# Redesigning a nanobody against a divalent cation tolerance protein

The target is the periplasmic divalent cation tolerance protein from Salinarimonadaceae: MDQPLFVYTTFPDVQTARRIAGLLVAEKLCACLNLLPGMHALYRHDGAVAEDTEVAAIVKTRAALADAVEARIRDAHPYDTPVFFRIDVTTADAATRAWLMAETGAT

The starting binder is a nanobody: QVQLQESGGGSVQAGGSLKLSCAASGRGFANYNFGWFRQAPGQDREFVATIDYNDDTKYADSVKGRFTISRDNAKNTGYLQMNSLKPEDTAVYYCAAFRRKSALTPDYEYYWGQGTQVTVSS

This is the structural model for those sequences.
Amino acid sequence: MDQPLFVYTTFPDVQTARRIAGLLVAEKLCACLNLLPGMHALYRHDGAVAEDTEVAAIVKTRAALADAVEARIRDAHPYDTPVFFRIDVTTADAATRAWLMAETGAT
Amino acid sequence: QVQLQESGGGSVQAGGSLKLSCAASGRGFANYNFGWFRQAPGQDREFVATIDYNDDTKYADSVKGRFTISRDNAKNTGYLQMNSLKPEDTAVYYCAAFRRKSALTPDYEYYWGQGTQVTVSS
């Protein structure tokens, strides 16, 4: 039995994020992506704190597709090494789970 | 890894035109920013034009209105149409593909062609 899963990633801008999100939805690799623009990423670089403004993304998919989602995003991403985190979904209500499975080709 | 090769350079009289091509091999050319740079003898390499992965273009002031950058991602090729050429456009022209290394660094990786000579006679 497959499980809902979120993949967290980031994009440099909304145009890129929308383009790649459209590819994943059309290819049934996710049921939806949430795109959250205006995200400030702060991180260490060369001994100082660097800051970027990016788009955070939550990919709503299922565990069996997670590798394919990441590979597809990596293939279209303008960074050489995009970041990916997988976030387990403990539970989803029945209607939401059914929608997610249907939109990702599990039923 | 992208590998780049320029072509289309040569000699031309002032006021003439040339079209440079840059053939890319390797994966993912469409994901890269693409640009043309040039270097005259005794000078630093200078920016000429870029077209990013979103197809937004930028030009050096010295070439605006005369040069047009373009790309055809289906053919893995970038172009520079150079019109109304002047003797000061004489240089070795380099194409470059570049992209940000990761979400965790502002650093870019550049891949360069070998260069093609453009000579404009007065």

The site is rich in loops. It includes a largely nonpolar set of target residues (Pro12, Tyr43, Pro78, Tyr79 and Val83) and several acids (Asp13, Asp46, Asp52, Asp75 and Asp80). The nanobody's CDR1 loop meets target residues 75–77, CDR2 sits near Asp13, and CDR3 follows residues 78–83 and reaches Tyr43 and His45.

All structures and binding effects here are predicted by computer rather than measured. Numbering is sequential along each chain, with no antibody scheme.

1. Leu104→Tyr changes a CDR3 residue resting on target Val83. Predicted affinity rises, and this becomes the running best. The tyrosine keeps that contact and also reaches target Tyr43, so its larger ring probably covers more nonpolar surface.

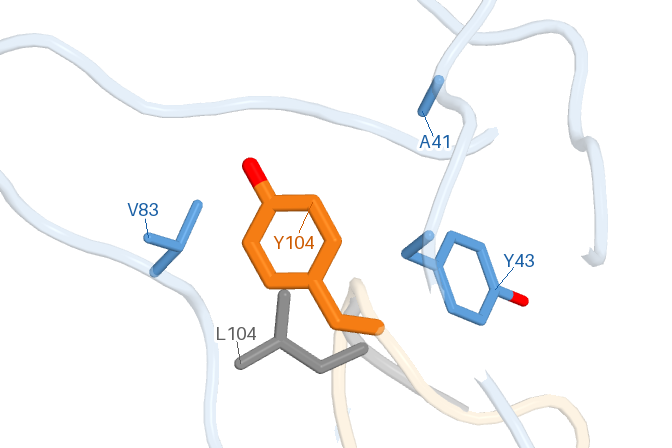
Leu104→Tyr, with the old side chain in gray, the new one in orange, and target Ala41, Tyr43 and Val83 in blue. Dashes in these pictures mark polar contacts in a single prediction; the text goes by what most predictions agree on, which may be fewer bonds.

2. Arg99→Lys alters a CDR3 residue lying against target Pro78 and Asp80. Predicted binding is about the same, so arginine stays. Lysine adds contact with target Tyr79, a hydrogen bond to the His77 backbone and a salt bridge to Asp80, none of which yields a clear advantage.

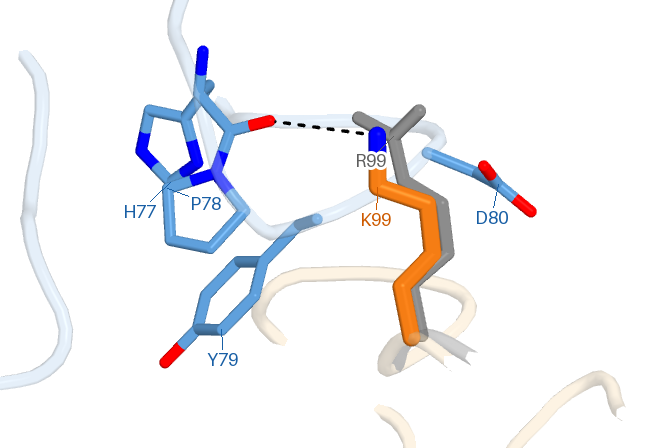
Arg99→Lys beside target His77, Pro78, Tyr79 and Asp80.

3. Asn54→Ser comes with Tyr104→Lys. The CDR2 asparagine hydrogen-bonds to target Asp13 and touches Gln15, while the tyrosine meets target Tyr43 and Val83. Predicted affinity falls sharply. Serine makes no lasting contact, lysine keeps only Val83, and binder Tyr53 leaves target Pro12. Either mutation could be responsible.

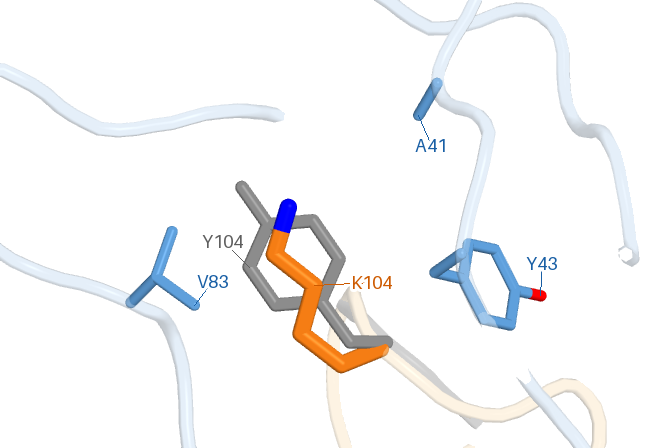
Tyr104→Lys beside target Ala41, Tyr43 and Val83.

4. Arg99→Ile and Thr105→Asp replace the arginine on target Pro78 and Asp80 and a CDR3 threonine grazing target Tyr43 and His45. The pair comes out ahead in the prediction and is carried forward. Isoleucine fits against target Pro78, Tyr79 and Asp80, while aspartate stays peripheral. Nonpolar packing may explain the gain, which comes despite binder Asp107 nearing target Asp46, but neither mutation is tested alone.

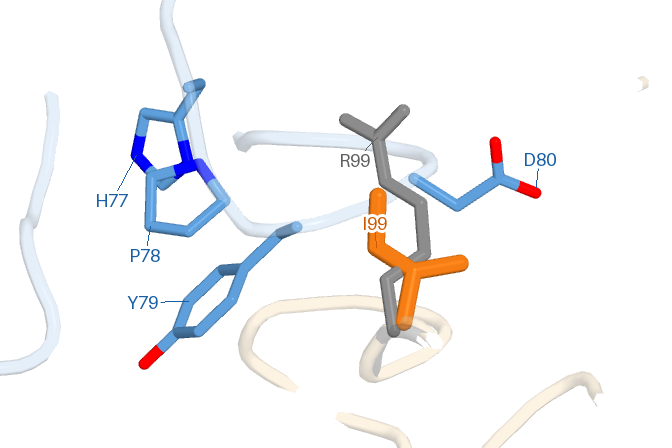
Arg99→Ile beside target His77, Pro78, Tyr79 and Asp80.

5. Tyr53→Met is paired with Arg100→Asn. The CDR2 tyrosine lies against target Pro12 and Pro78 and hydrogen-bonds to Asp13. The CDR3 arginine forms a salt bridge with target Asp52, touches Tyr79, and hydrogen-bonds to Tyr43 and, backbone to backbone, Asp80. The pair is predicted to weaken binding greatly. No reliable bound structure emerges, so the loss of those interactions is only a plausible cause.

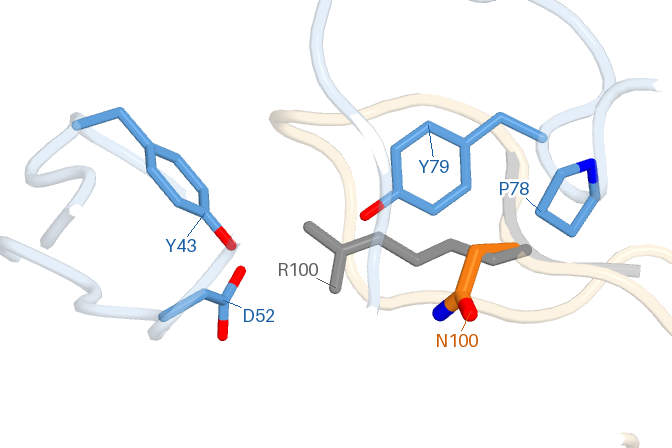
Arg100→Asn with target Tyr43, Asp52, Pro78 and Tyr79.

6. Tyr53→Phe, Ser102→Arg and Pro106→Glu change that same tyrosine, a CDR3 serine on target Thr81, and a CDR3 proline on target Tyr43 and His45. The design comes out far behind in the prediction. Phenylalanine retains both target prolines but lacks the hydroxyl for Asp13, and arginine still touches Thr81. Glutamate loses Tyr43 and approaches target Asp52. The missing bond and the charge repulsion may both hurt.

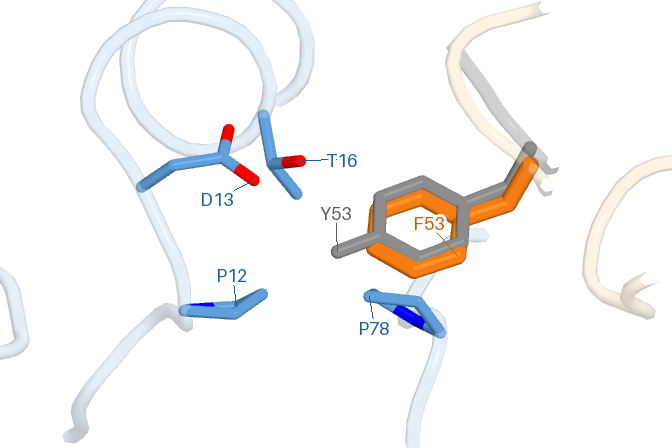
Tyr53→Phe beside target Pro12, Asp13, Thr16 and Pro78.

7. Asp55→Gly changes a CDR2 residue with no stable contact, while Ile99→Arg and Asp105→Thr reverse trial 4, at target residues 78–80 and beside Tyr43 and His45. Predicted affinity falls. Arginine forms a salt bridge with target Asp80, but binder Glu109 also moves near that acid. Repulsion, the loss of isoleucine or glycine's flexibility could contribute.

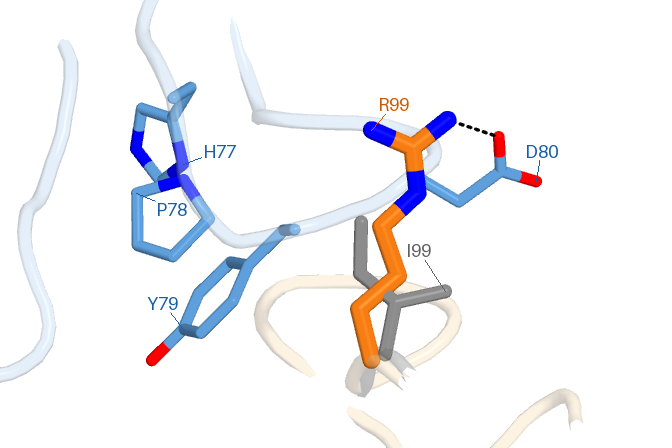
Ile99→Arg beside target His77, Pro78, Tyr79 and Asp80.

8. Tyr53→Asn and Lys101→Tyr replace the tyrosine at target Pro12, Asp13 and Pro78 and a CDR3 lysine whose backbone bonds to target Thr81. Predicted binding weakens greatly. Asparagine trades the old contacts for a hydrogen bond to target Thr16, while Tyr101 keeps its backbone bond and adds one to target Asp80. Losing the ring at 53 seems the likelier cause.

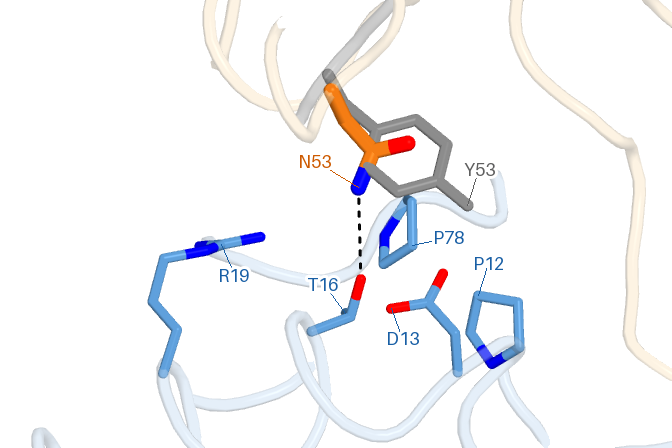
Tyr53→Asn beside target Pro12, Asp13, Thr16, Arg19 and Pro78.

9. Ile99→Tyr and Ala103→Leu enlarge two CDR3 residues, one on target residues 78–80 and the other on target Tyr79 and Val83. Predicted affinity falls steeply. Tyrosine loses Pro78, and leucine leaves Tyr79 while picking up target Ala41 and Glu54. The added bulk may push the loop out of a close fit.

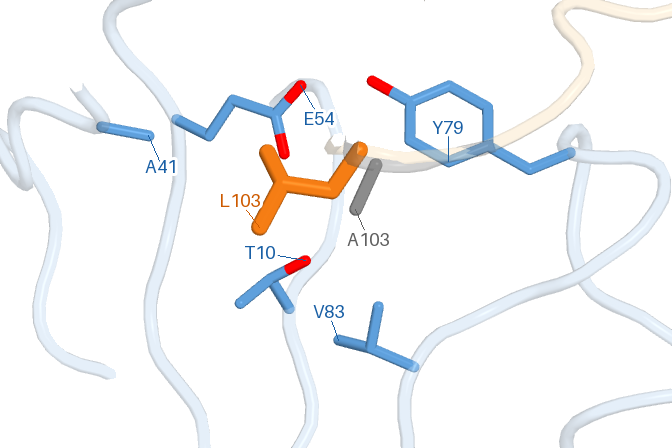
Ala103→Leu beside target Thr10, Ala41, Glu54, Tyr79 and Val83.

10. Tyr53→Ile, Ile99→Leu and Asp105→Val alter the tyrosine spanning target Pro12, Asp13 and Pro78, the isoleucine on target residues 78–80, and the aspartate skimming target Tyr43 and His45. The prediction puts this design far behind. Leucine keeps its predecessor's partners, but Ile53 retains only Pro78 and valine has no lasting contact. Binder Asn31 also slips off target His77. Position 53 is again a suspect.

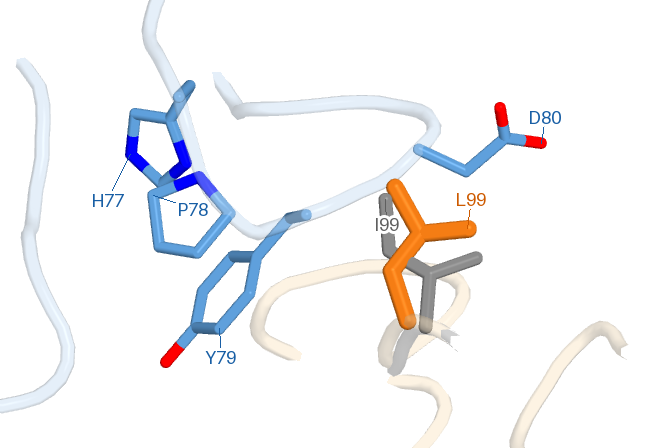
Ile99→Leu beside target His77, Pro78, Tyr79 and Asp80.

11. Ile99→Asn, Ser102→Leu and Tyr104→Phe change the CDR3 residues touching target residues 78–80, Thr81 and Val83, respectively. Together they are predicted to weaken binding severely. The nanobody cannot be placed with confidence, so contacts offer no explanation.

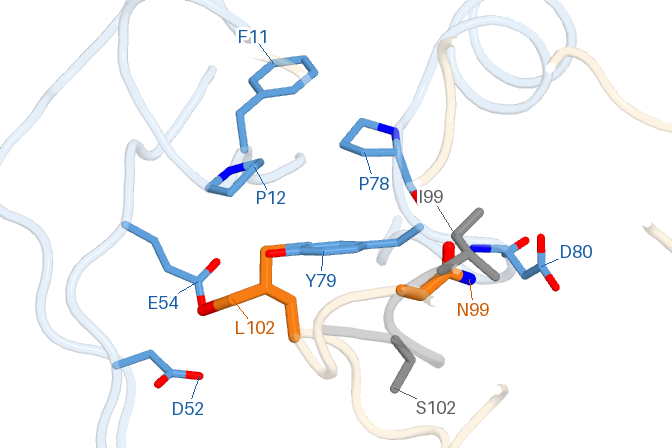
Ile99→Asn and Ser102→Leu with target residues including Pro12, Asp52, Pro78, Tyr79 and Asp80.

12. Ile99→Arg and Asp105→Thr again undo trial 4, now with Pro106→Leu. The isoleucine covers target residues 78–80, and the other two sit by target Tyr43 and His45. Predicted affinity falls. Arginine pairs with target Asp80, and both threonine and the leucine backbone hydrogen-bond to His45. However, leucine loses Tyr43 and binder Glu109 again approaches Asp80, which may offset the new bonds.

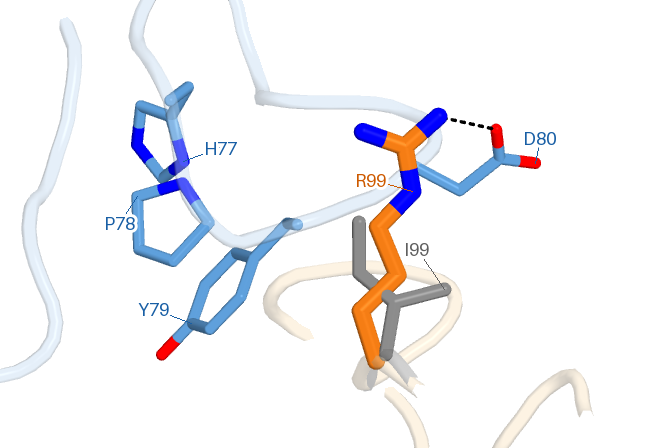
Ile99→Arg with target His77, Pro78, Tyr79 and Asp80.

13. Arg27→Lys and Pro106→His replace a CDR1 arginine salt-bridged to target Asp80 and the proline on target Tyr43 and His45. The prediction is essentially level, and the running best stands. Lysine loses the bridge, histidine keeps both of proline's partners, and binder Asp105 settles against His45. Both mutations may be tolerated, or their effects may cancel.

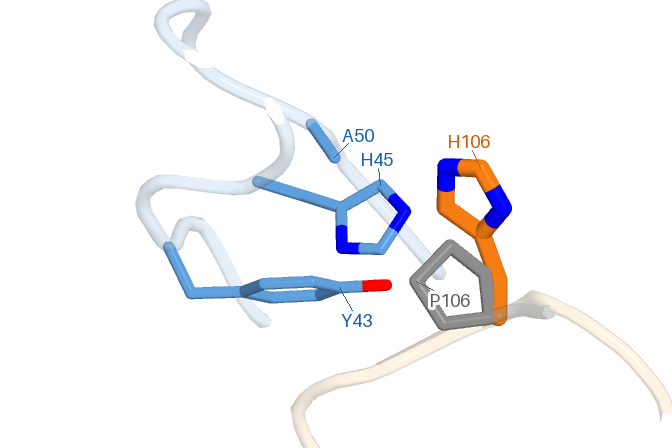
Pro106→His beside target Tyr43, His45 and Ala50.

14. Asn31→Leu changes a CDR1 residue that touches target Ala76 and His77 and hydrogen-bonds to the backbone of Asp75 and His77. It comes out behind in the prediction. Leucine keeps only Ala76. It is similar in size but has no amide, so the lost hydrogen bonds probably explain the decline.

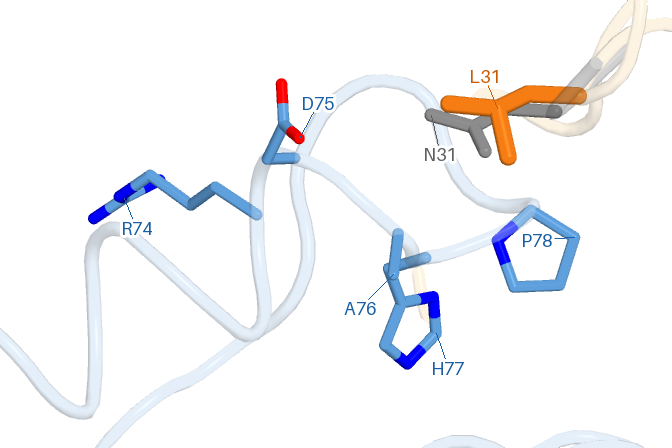
Asn31→Leu beside target Arg74, Asp75, Ala76, His77 and Pro78.

15. Ile99→Val trims one carbon from the side chain on target Pro78, Tyr79 and Asp80. This is predicted to weaken binding. Valine no longer touches Pro78, which suggests that a nonpolar residue here needs enough length to reach the proline.

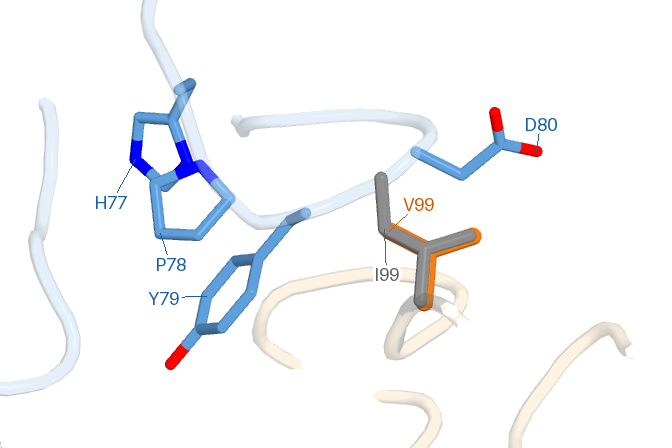
Ile99→Val beside target His77, Pro78, Tyr79 and Asp80.

16. Gly28→Arg in CDR1 joins Lys101→Arg and Glu109→Ser in CDR3. Of the old residues, only lysine has a stable contact, its backbone bond to target Thr81. Predicted affinity rises, and all three are kept. Arg28 forms a salt bridge with target Asp80, touches Asp75 and hydrogen-bonds to the Arg74 backbone, while binder Arg27 pairs with Asp75. Arg101 preserves the backbone bond, and Ser109 has no regular partner. The new CDR1 contacts and a more positive binder plausibly suit this acidic site, though no mutation is isolated.

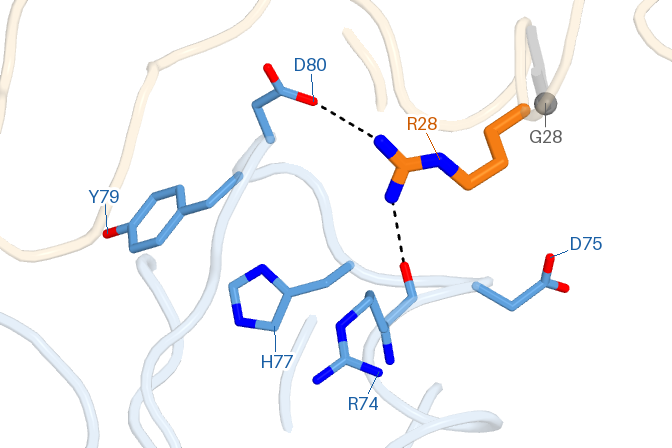
Gly28→Arg beside target Arg74, Asp75, His77, Tyr79 and Asp80.

The overall best is the design from trial 16, carrying Gly28→Arg, Arg99→Ile, Lys101→Arg, Leu104→Tyr, Thr105→Asp and Glu109→Ser. It comes out far ahead of the start in the prediction, with a confidently modelled interface.

Its sequence is: QVQLQESGGGSVQAGGSLKLSCAASGRRFANYNFGWFRQAPGQDREFVATIDYNDDTKYADSVKGRFTISRDNAKNTGYLQMNSLKPEDTAVYYCAAFIRRSAYDPDYSYYWGQGTQVTVSS

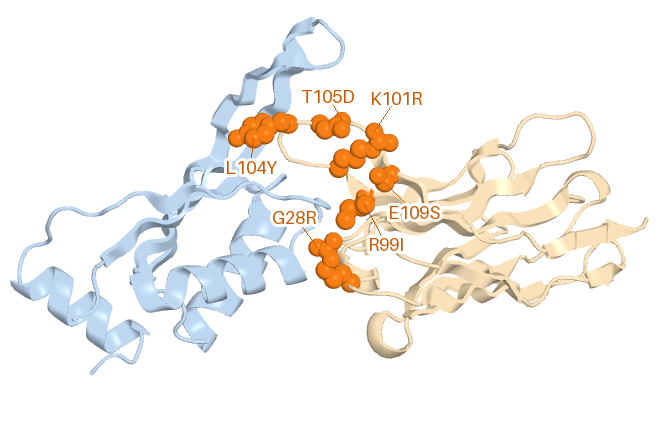
The final complex, with the target in pale blue, the binder in pale orange, and side chains that differ from the start as orange spheres.

Against this target, the predictions favor close nonpolar packing with polar and basic partners for the surrounding acids. In CDR1, that means Asn31 to bond the target backbone and probably arginines near target Asp75 and Asp80. In CDR2, they favor keeping Tyr53 and Asn54, which both bond to target Asp13. Every design lacking Tyr53 falls far behind, although each carries other mutations too.

In CDR3, the predictions favor isoleucine over valine at 99 and tyrosine over leucine at 104. Less direct evidence supports Arg100 facing target Asp52, a small residue at 103, and a residue at 106 that touches both target Tyr43 and His45. Position 101 makes its contacts through the backbone.

The changes to avoid are those that strip hydrogen bonds from binder positions 31, 53 or 54 and, more tentatively, those that crowd 99 and 103 or bring an acid near target Asp52 or Asp80. An extra salt bridge alone does not guarantee higher predicted affinity.